The target was the flagella basal body P-ring formation protein FlgA from Burkholderiaceae: MQGTYYVAARALSPGEVLTAADLVAHDGDLTQLPLAIITDPGQAVGGTSLVRVAAGLPLRQDMLRSASSVTIGQTVRVVAAGKGFTISSEGSVMNNAGPGQQVRVRLAAGQIVTAVVKDSGTVEIPL

The starting binder was a nanobody, numbered here sequentially rather than by an antibody scheme: QVKLEESGGGLVQAGGSLRLSCAASGRTSGIRIMGWFRQTPGKERELVAAIVIKVGMIHYADSVKGRFTISRDNAKSTVYLQMNSLKPEDTAVYYCAAWPKSDDRTYWGPGTQVTVSS

The two are predicted to dock like this:
């Protein structure tokens, strides 16, 4: 299966935030690469490297914290959608989670709810 | 079908309190969200407060925050709006609304008048 994947343009240290200049597109056989290989630069740009990455190394999703992730202690907007309107409240994140993953959130009233991460500032209660 | 019936409206002096109730009947087991809207003549209905029935998450309009409290009694399929420190600008028809899980229709009660005199 031929496709585009991305390698580090330079060595990356833990904690560095990636820019578009840090990615180099390569074409190749994706079946020869790890399943978590990054093929969409939008999931890498703005992300934070969790590990040291050598220049030229193919980037994997597990090497990065997504720009759309939430972290323990972070204040987020908790949403529930009705037809034609959205209810929102604030809550404190109780576990690290990336987009689409479950996260537990403590609401201002003290209740703990399970939600799904939408982006770095928003989680949604599944209904 | 879901049917909603409001009660508890009336005339009250500024600074006073009222408690509104909204009883839901019919197919109530799938209601996800219930809430209160209000409307003055010539204006669109505006959200006052809403509650997610399953988890109890609450939202208030900024204009009522700190003065109004929404609560629920799931055993009675009823939500309440405790309105304290009422102001003349709170005068409106208050409508209960419900949103079932599998129906994209909003269900409305007939409304109850709240009048706050200065």
């Amino acid at each position: 299966m031929q496709g585009t994947y991305y390698v580090a343009a330079r060595a990356l240290s833990p904690g560095e935030v990636l820019t578009a200049a840090d990615l180099v597109a390569h074409d190749g056989d994706l079946t020869q690469l790890p399943l978590a290989i990054i093929t969409d630069p939008g999931q890498a740009v703005g992300g934070t490297s969790l590990v040291r990455v050598a220049a030229g190394l193919p980037l994997r999703q597990d090497m990065l914290r997504s720009a759309s992730s939430v972290t323990i202690g972070q204040t987020v907007r908790v949403v529930a959608a009705g037809k034609g309107f959205t209810i929102s409240s604030e809550g404190s994140v109780m576990n690290n989670a990336g987009p689409g993953q479950q996260v537990r959130v403590r609401l201002a009233a003290g209740q703990i709810v399970t939600a799904v991460v939408k982006d770095s500032g928003t989680v949604e209660i599944p209904l | 079908q879901v049917k909603l019936e409001e009660s508890g409206g009336g005339l009250v002096q500024a600074g006073g309190s009222l408690r509104l109730s909204c009883a839901a009947s019919g197919r109530t087991s799938g209601i996800r969200i219930m809430g209160w809207f209000r409307q003055t003549p010539g204006k669109e209905r505006e959200l006052v407060a809403a509650i997610v029935i399953k988890v109890g998450m609450i939202h208030y309009a900024d204009s009522v925050k700190g003065r109004f409290t929404i609560s629920r009694d799931n055993a009675k399929s009823t939500v309440y709006l405790q309105m304290n420190s009422l102001k003349p600008e709170d005068t409106a028809v208050y409508y209960c609304a419900a949103w079932p899980k599998s129906d994209d229709r909003t269900y409305w009660g007939p409304g109850t008048q709240v009048t706050v005199s200065s």

The site was a largely hydrophobic patch of strands and loops. Binder Met57, in CDR2, lay among target Val78, Ala80, Ile87, Ser89, Leu107 and Ile125. Binder Ile33, Ala50, Val52 and His59 gathered around target Ile87, while Trp99 in CDR3 rested on target Lys83 and Phe85. All structures and outcomes here were computed from predicted interfaces, not measured.

The first step, M57W with W99F, left predicted affinity about level. Binder Trp57 covered much the same patch as methionine, and Phe99 stayed on target Phe85 while trading Lys83 for Gly82. Both positions seemed to accept other large hydrophobic side chains, but the starting design was retained.

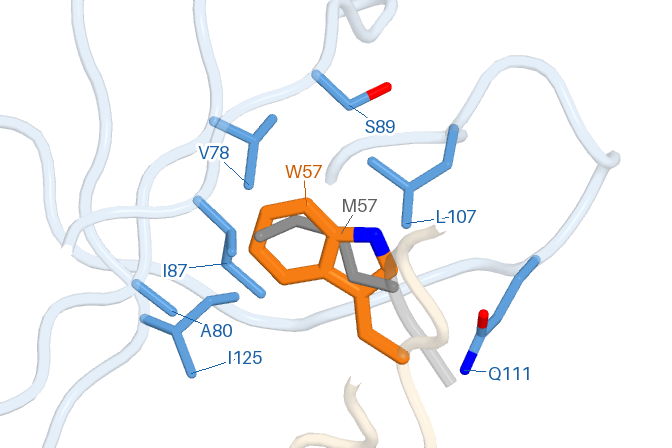
M57W near target Val78, Ile87, Leu107 and Ile125, with the old side chain gray, the new one orange and target residues blue. Dashes in these pictures mark polar contacts in a single prediction; a bond that most other predictions lack is treated as absent in the text.

R32I with K101S also made little difference to the modelled interaction. In CDR1, Ile32 leaned on target Leu127 as arginine had, suggesting that this contact needed no charge. Binder Ser101 only grazed the same leucine, and neither replacement was kept.

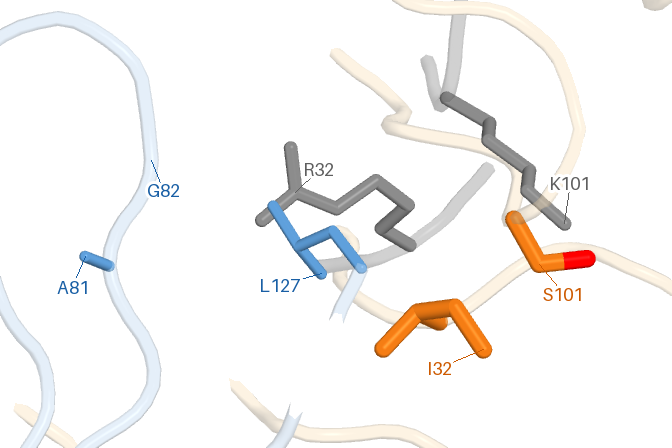
R32I and K101S near target Ala81, Gly82 and Leu127.

Combining I33L, V55H, M57R and H59L was predicted to impair binding severely. The variant had no reliable placement, so its contacts were unknown. Putting a charged arginine into the hydrophobic seat of binder Met57 was one plausible cause.

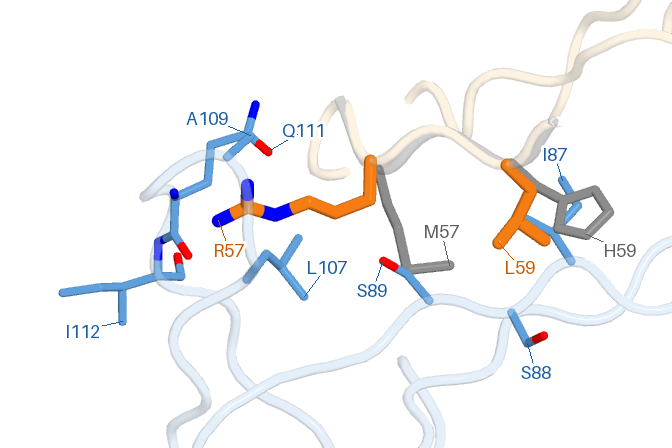
M57R and H59L, laid onto the earlier pose, near target Ile87, Ser88 and Leu107.

With V55R and I58V, predicted affinity fell. Binder Val55 had rested against target Val113, whereas binder Ile58 had hardly reached the target. The new binding geometry was uncertain, but arginine may have been a poor partner for that nonpolar spot.

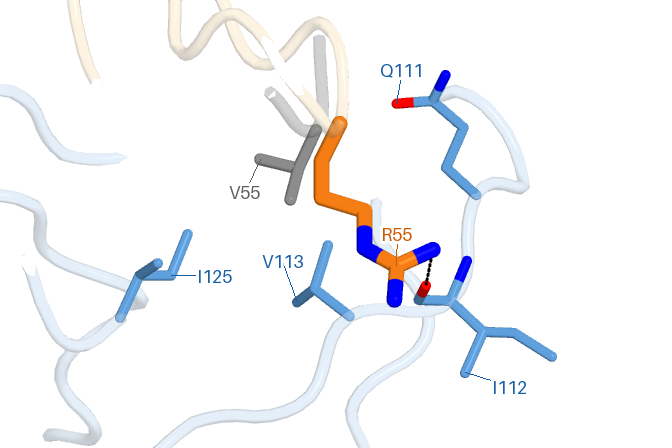
V55R near target Gln111, Val113 and Ile125.

The next step, A50V, V52P, D104L and T106L, was predicted to destabilize the complex greatly. Binder Ala50 and Val52 had touched target Ile87, and binder Asp104 had met target Lys83, but no dependable arrangement remained. Proline may have distorted CDR2, and leucine removed a negative charge beside the lysine.

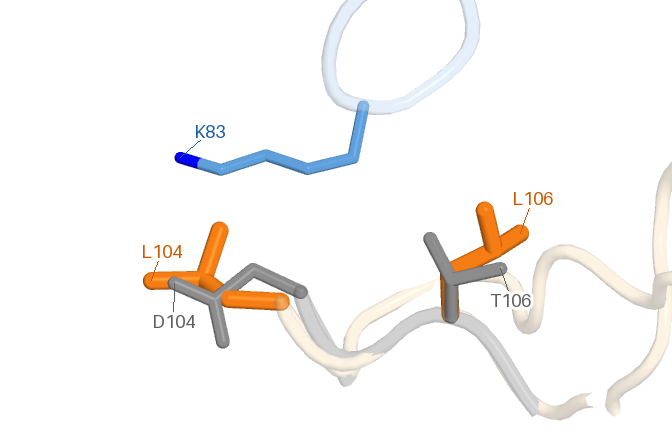
D104L and T106L, laid onto the earlier pose, near target Lys83.

I33L with V55L produced no appreciable change in predicted binding and was set aside. Binder Leu33 held target Phe85 but lost Ile87, and binder Leu55 still met target Val113. Exchanging one branched aliphatic side chain for another appeared tolerable at both positions.

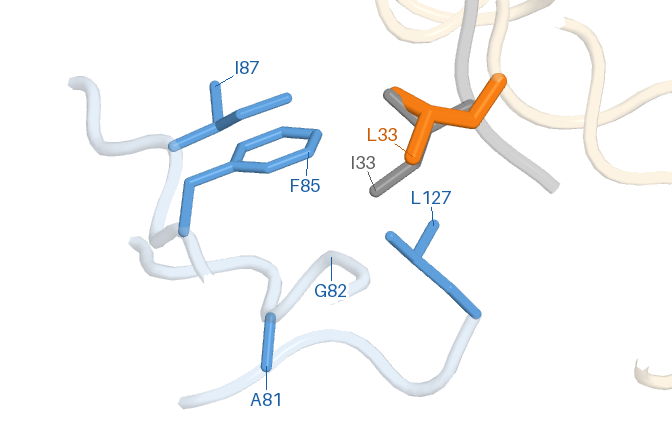
I33L near target Phe85, Ile87 and Leu127.

The modelled interaction became much weaker with I33M, A50N, I51R and V55A. The nanobody could not be positioned with confidence. Its Asn50 put a polar group where alanine had met target Ile87, Ala55 offered less surface, and Arg51 may have disturbed the fold, though these effects could not be separated.

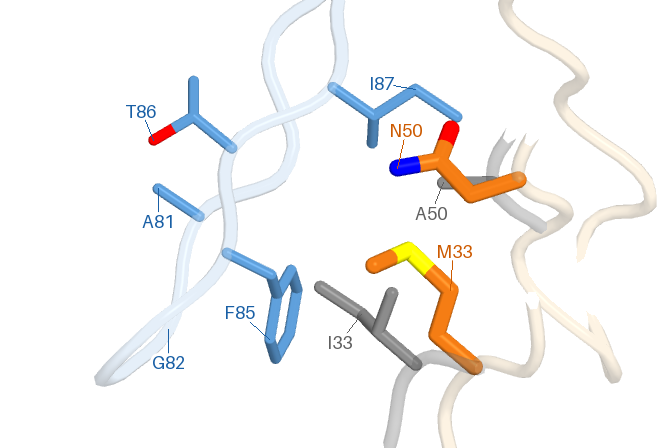
I33M and A50N near target Phe85, Thr86 and Ile87.

M57F with W99Y raised predicted affinity, and this became the best design so far. Binder Phe57 kept the methionine's contacts and added target Ser88. Binder Tyr99 reached target Gly82 and Leu127 as well as Lys83 and Phe85. Binder Phe37 and Leu47, in the framework, and Ala97 also closed around target Phe85, perhaps because a smaller ring at 99 let it settle in, although Phe99 had not brought those contacts.

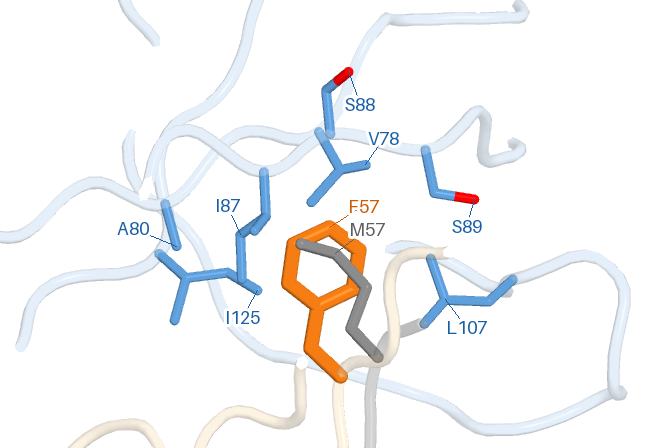
M57F near target Val78, Ile87, Ser88, Leu107 and Ile125.

On that background, I33L with F57M was predicted to stabilize the complex further and was carried forward. Binder Leu33 touched target Phe85 and Leu127, as isoleucine had just before, and the restored Met57 lacked the ring's contact with target Ala80. Binder Val52 regained target Ile87, and binder Lys101 hydrogen-bonded to the backbone of target Leu127. Against that, binder Leu47 left target Phe85 and binder Val55 lost a backbone hydrogen bond to target Gln111, so the contacts did not clearly explain the gain.

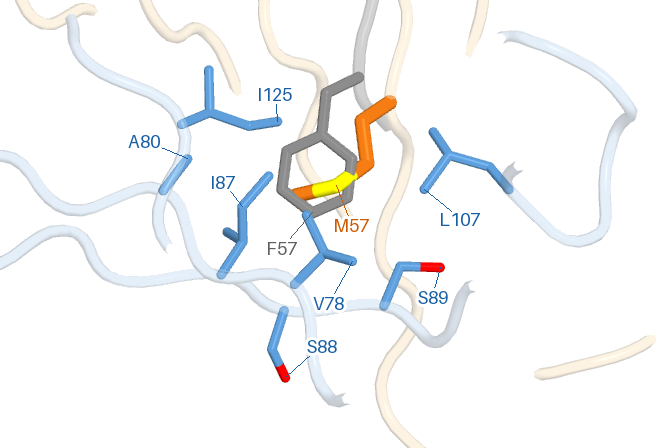
F57M near target Val78, Ala80, Ile87, Leu107 and Ile125.

Predicted affinity dropped sharply with G35F, G56Q, M57V and Y99R. No trustworthy pose emerged. Binder Gly35 had lain near target Phe85, and binder Gly56 had made a backbone hydrogen bond to target Gln111, so both glycines may have had little room to grow. Valine at 57 was also probably too short for its patch.

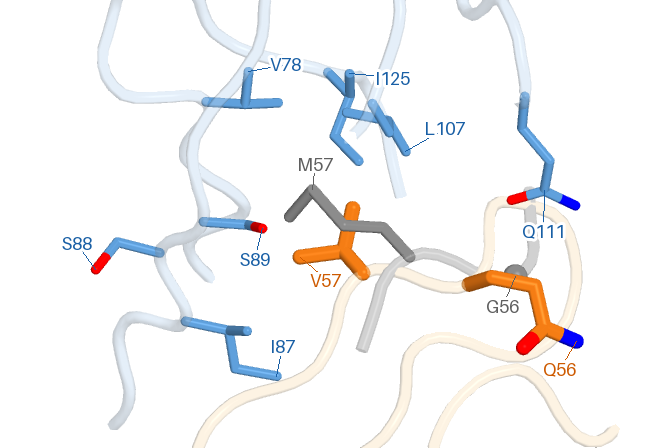
M57V and G56Q near target Ile87, Leu107 and Gln111.

L33I with R105E weakened the modelled interaction. Binder Ile33 exchanged target Leu127 for Ala80, binder Glu105 formed a salt bridge with target Lys83, and binder Arg32 gained hydrogen bonds to the target backbone. However, binder Tyr99 left target Leu127, Lys101 lost its hydrogen bond there, and binder Ala97 left target Phe85. The new polar contacts apparently did not repay those losses.

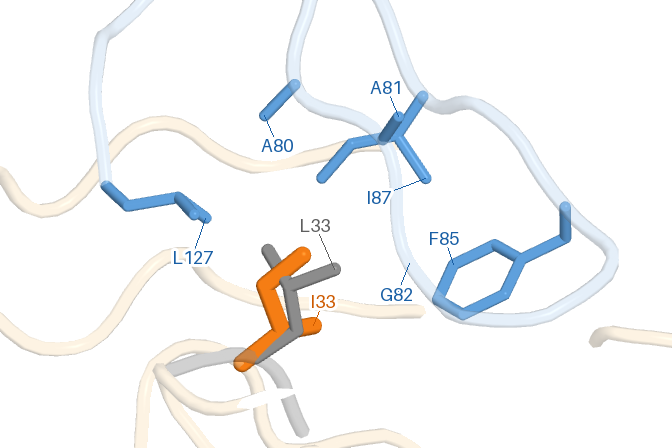
L33I near target Ala80, Phe85 and Leu127.

M34L with H59L was predicted to impair binding greatly. Binder His59 had lain against target Ile87 and hydrogen-bonded to the backbone of target Ser88, a bond that a leucine side chain cannot make. That loss was a likely contributor, but the new complex was too uncertain to inspect, and replacing the normally buried binder Met34 could also have mattered.

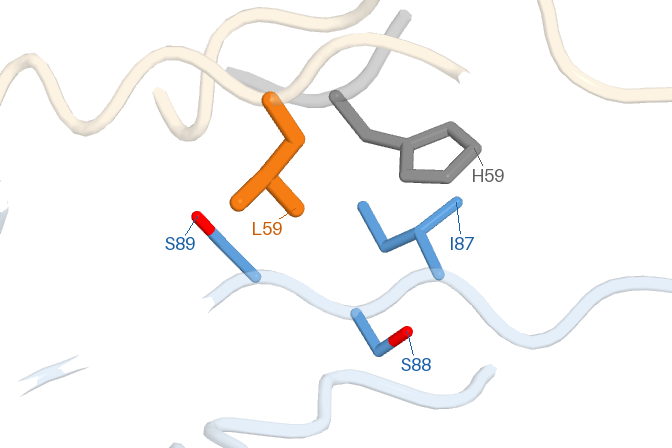
H59L near target Ile87, Ser88 and Ser89.

A50W with V55K made the modelled interaction far weaker. Binder Ala50 had fitted against target Phe85 and Ile87, probably leaving no space for tryptophan, and lysine at 55 again introduced charge where valine had met target Val113. Without a credible pose, neither explanation could be checked.

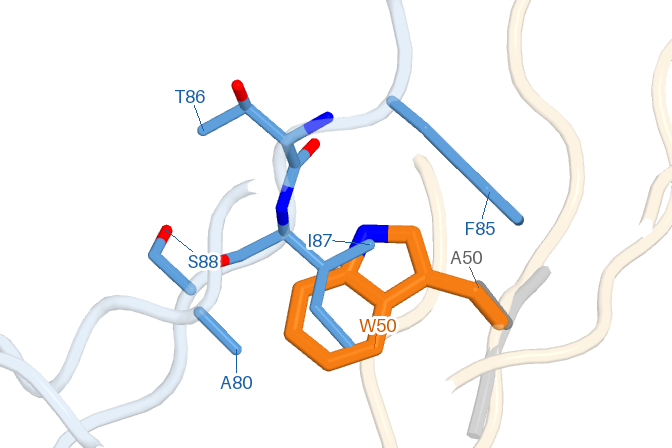
A50W, laid onto the earlier pose, near target Phe85 and Ile87.

After T28I, L33I, Y99W and P100F, predicted affinity was essentially unchanged, and the best design so far stood. Binder Ile33 added target Ile87, and binder Trp99 and Leu47 picked up target Phe85, while binder Arg32 and Met57 lost target Leu127 and Ser88, respectively. Positions 28 and 100 made no lasting contact before or after.

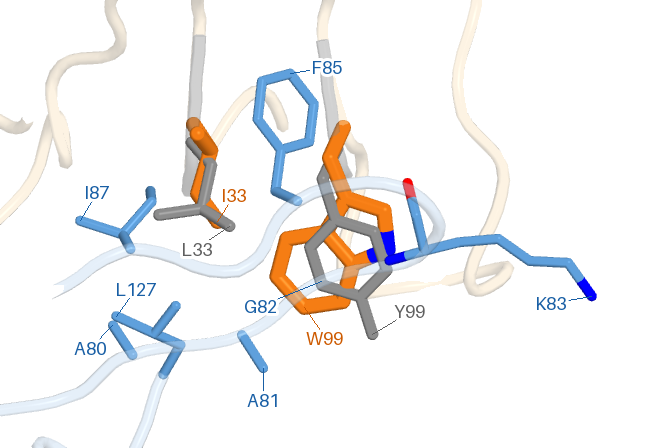
L33I and Y99W near target Lys83, Phe85, Ile87 and Leu127.

Y99M, K101M, D104W and T106W were together predicted neither to improve nor to impair binding, and were not kept. Binder Trp104 covered target Gly82, Lys83, Phe85 and Leu127, largely taking over from Tyr99, while binder Met99 touched Phe85. The new packing may have offset the lost polar links, which had run from binder Asp104 and Thr106 to target Lys83 and from binder Lys101 to target Leu127.

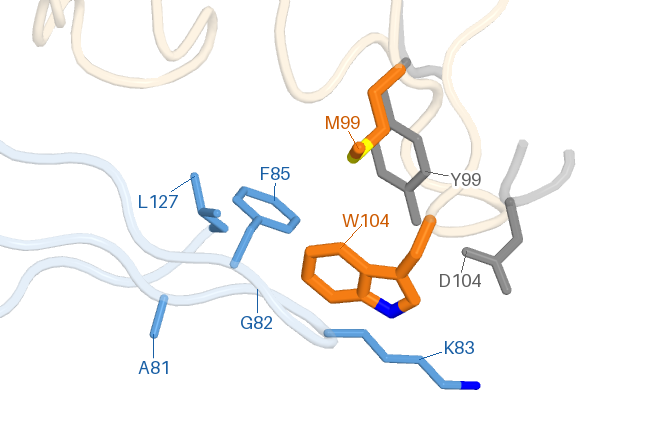
D104W and Y99M near target Lys83, Phe85 and Leu127, with the old binder laid onto the new pose.

L33I with M34R caused a large fall in predicted affinity. Binder Ile33 shifted from target Leu127 to Ala80, binder Ala50 and Ala97 lost target Phe85, and binder Val55 lost target Ile125. Position 34 usually points into the nanobody core, so arginine there may have deformed the binding surface from beneath.

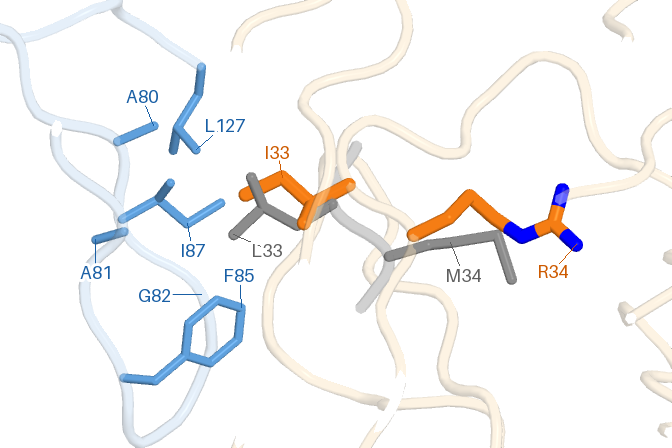
L33I and M34R near target Ala80, Phe85 and Leu127.

With R32K, L33I, I53V and P100V, the modelled interaction grew stronger, and all four replacements were kept. Binder Lys32 stayed on target Leu127, binder Ile33 spanned target Phe85, Ile87 and Leu127, and binder Leu47 returned to Phe85. Neither new valine held a steady contact, and binder Val55 and Met57 lost target Ile125 and Ser88, respectively. Similar contact gains had accompanied a neutral step earlier, so they did not fully explain this result.

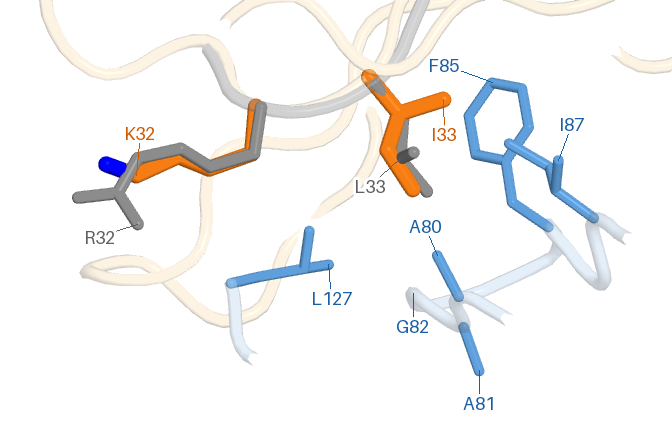
L33I and R32K near target Phe85, Ile87 and Leu127.

That step gave the best design overall, which differed from the start by R32K, I53V, W99Y and P100V: QVKLEESGGGLVQAGGSLRLSCAASGRTSGIKIMGWFRQTPGKERELVAAIVVKVGMIHYADSVKGRFTISRDNAKSTVYLQMNSLKPEDTAVYYCAAYVKSDDRTYWGPGTQVTVSS

Its predicted binding was far better than that of the starting design, although confidence in the modelled interface was only moderate.

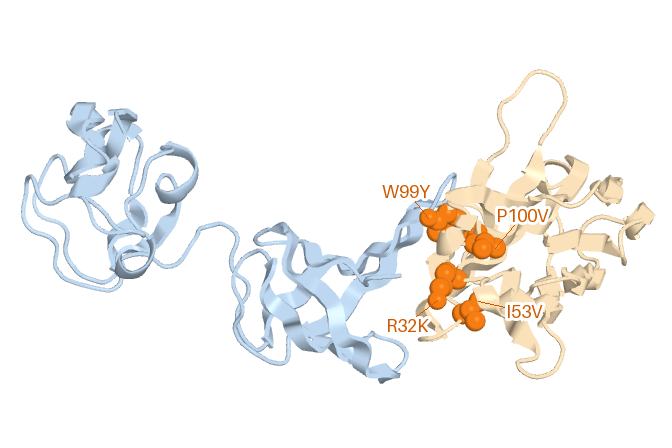
The final complex, with the target pale blue, the binder pale orange and side chains that differ from the start as orange spheres.

Overall, the predictions favored close hydrophobic packing around target Phe85 and Ile87, extending to Leu127. On the binder, that meant isoleucine or leucine at 33, a small alanine at 50 and valine at 52, supported by Phe37, Leu47 and Ala97. Binder position 57 suited methionine or an aromatic ring over target Val78, Leu107 and Ile125, and position 55 suited valine or leucine beside target Val113. Binder Tyr99 was present in every improved design, though it was never tested alone and other large hydrophobic residues were tolerated. Binder Gly56, His59 and Thr106 supplied hydrogen bonds around this core.

The warnings all came from combined replacements, so each was tentative. The predictions disfavored positive charge at binder positions 34, 55, 57 and 99, larger side chains at 35, 50 and 56, proline at 52, leucine at 59, and new polar contacts gained at the expense of packing on target Phe85 and Leu127.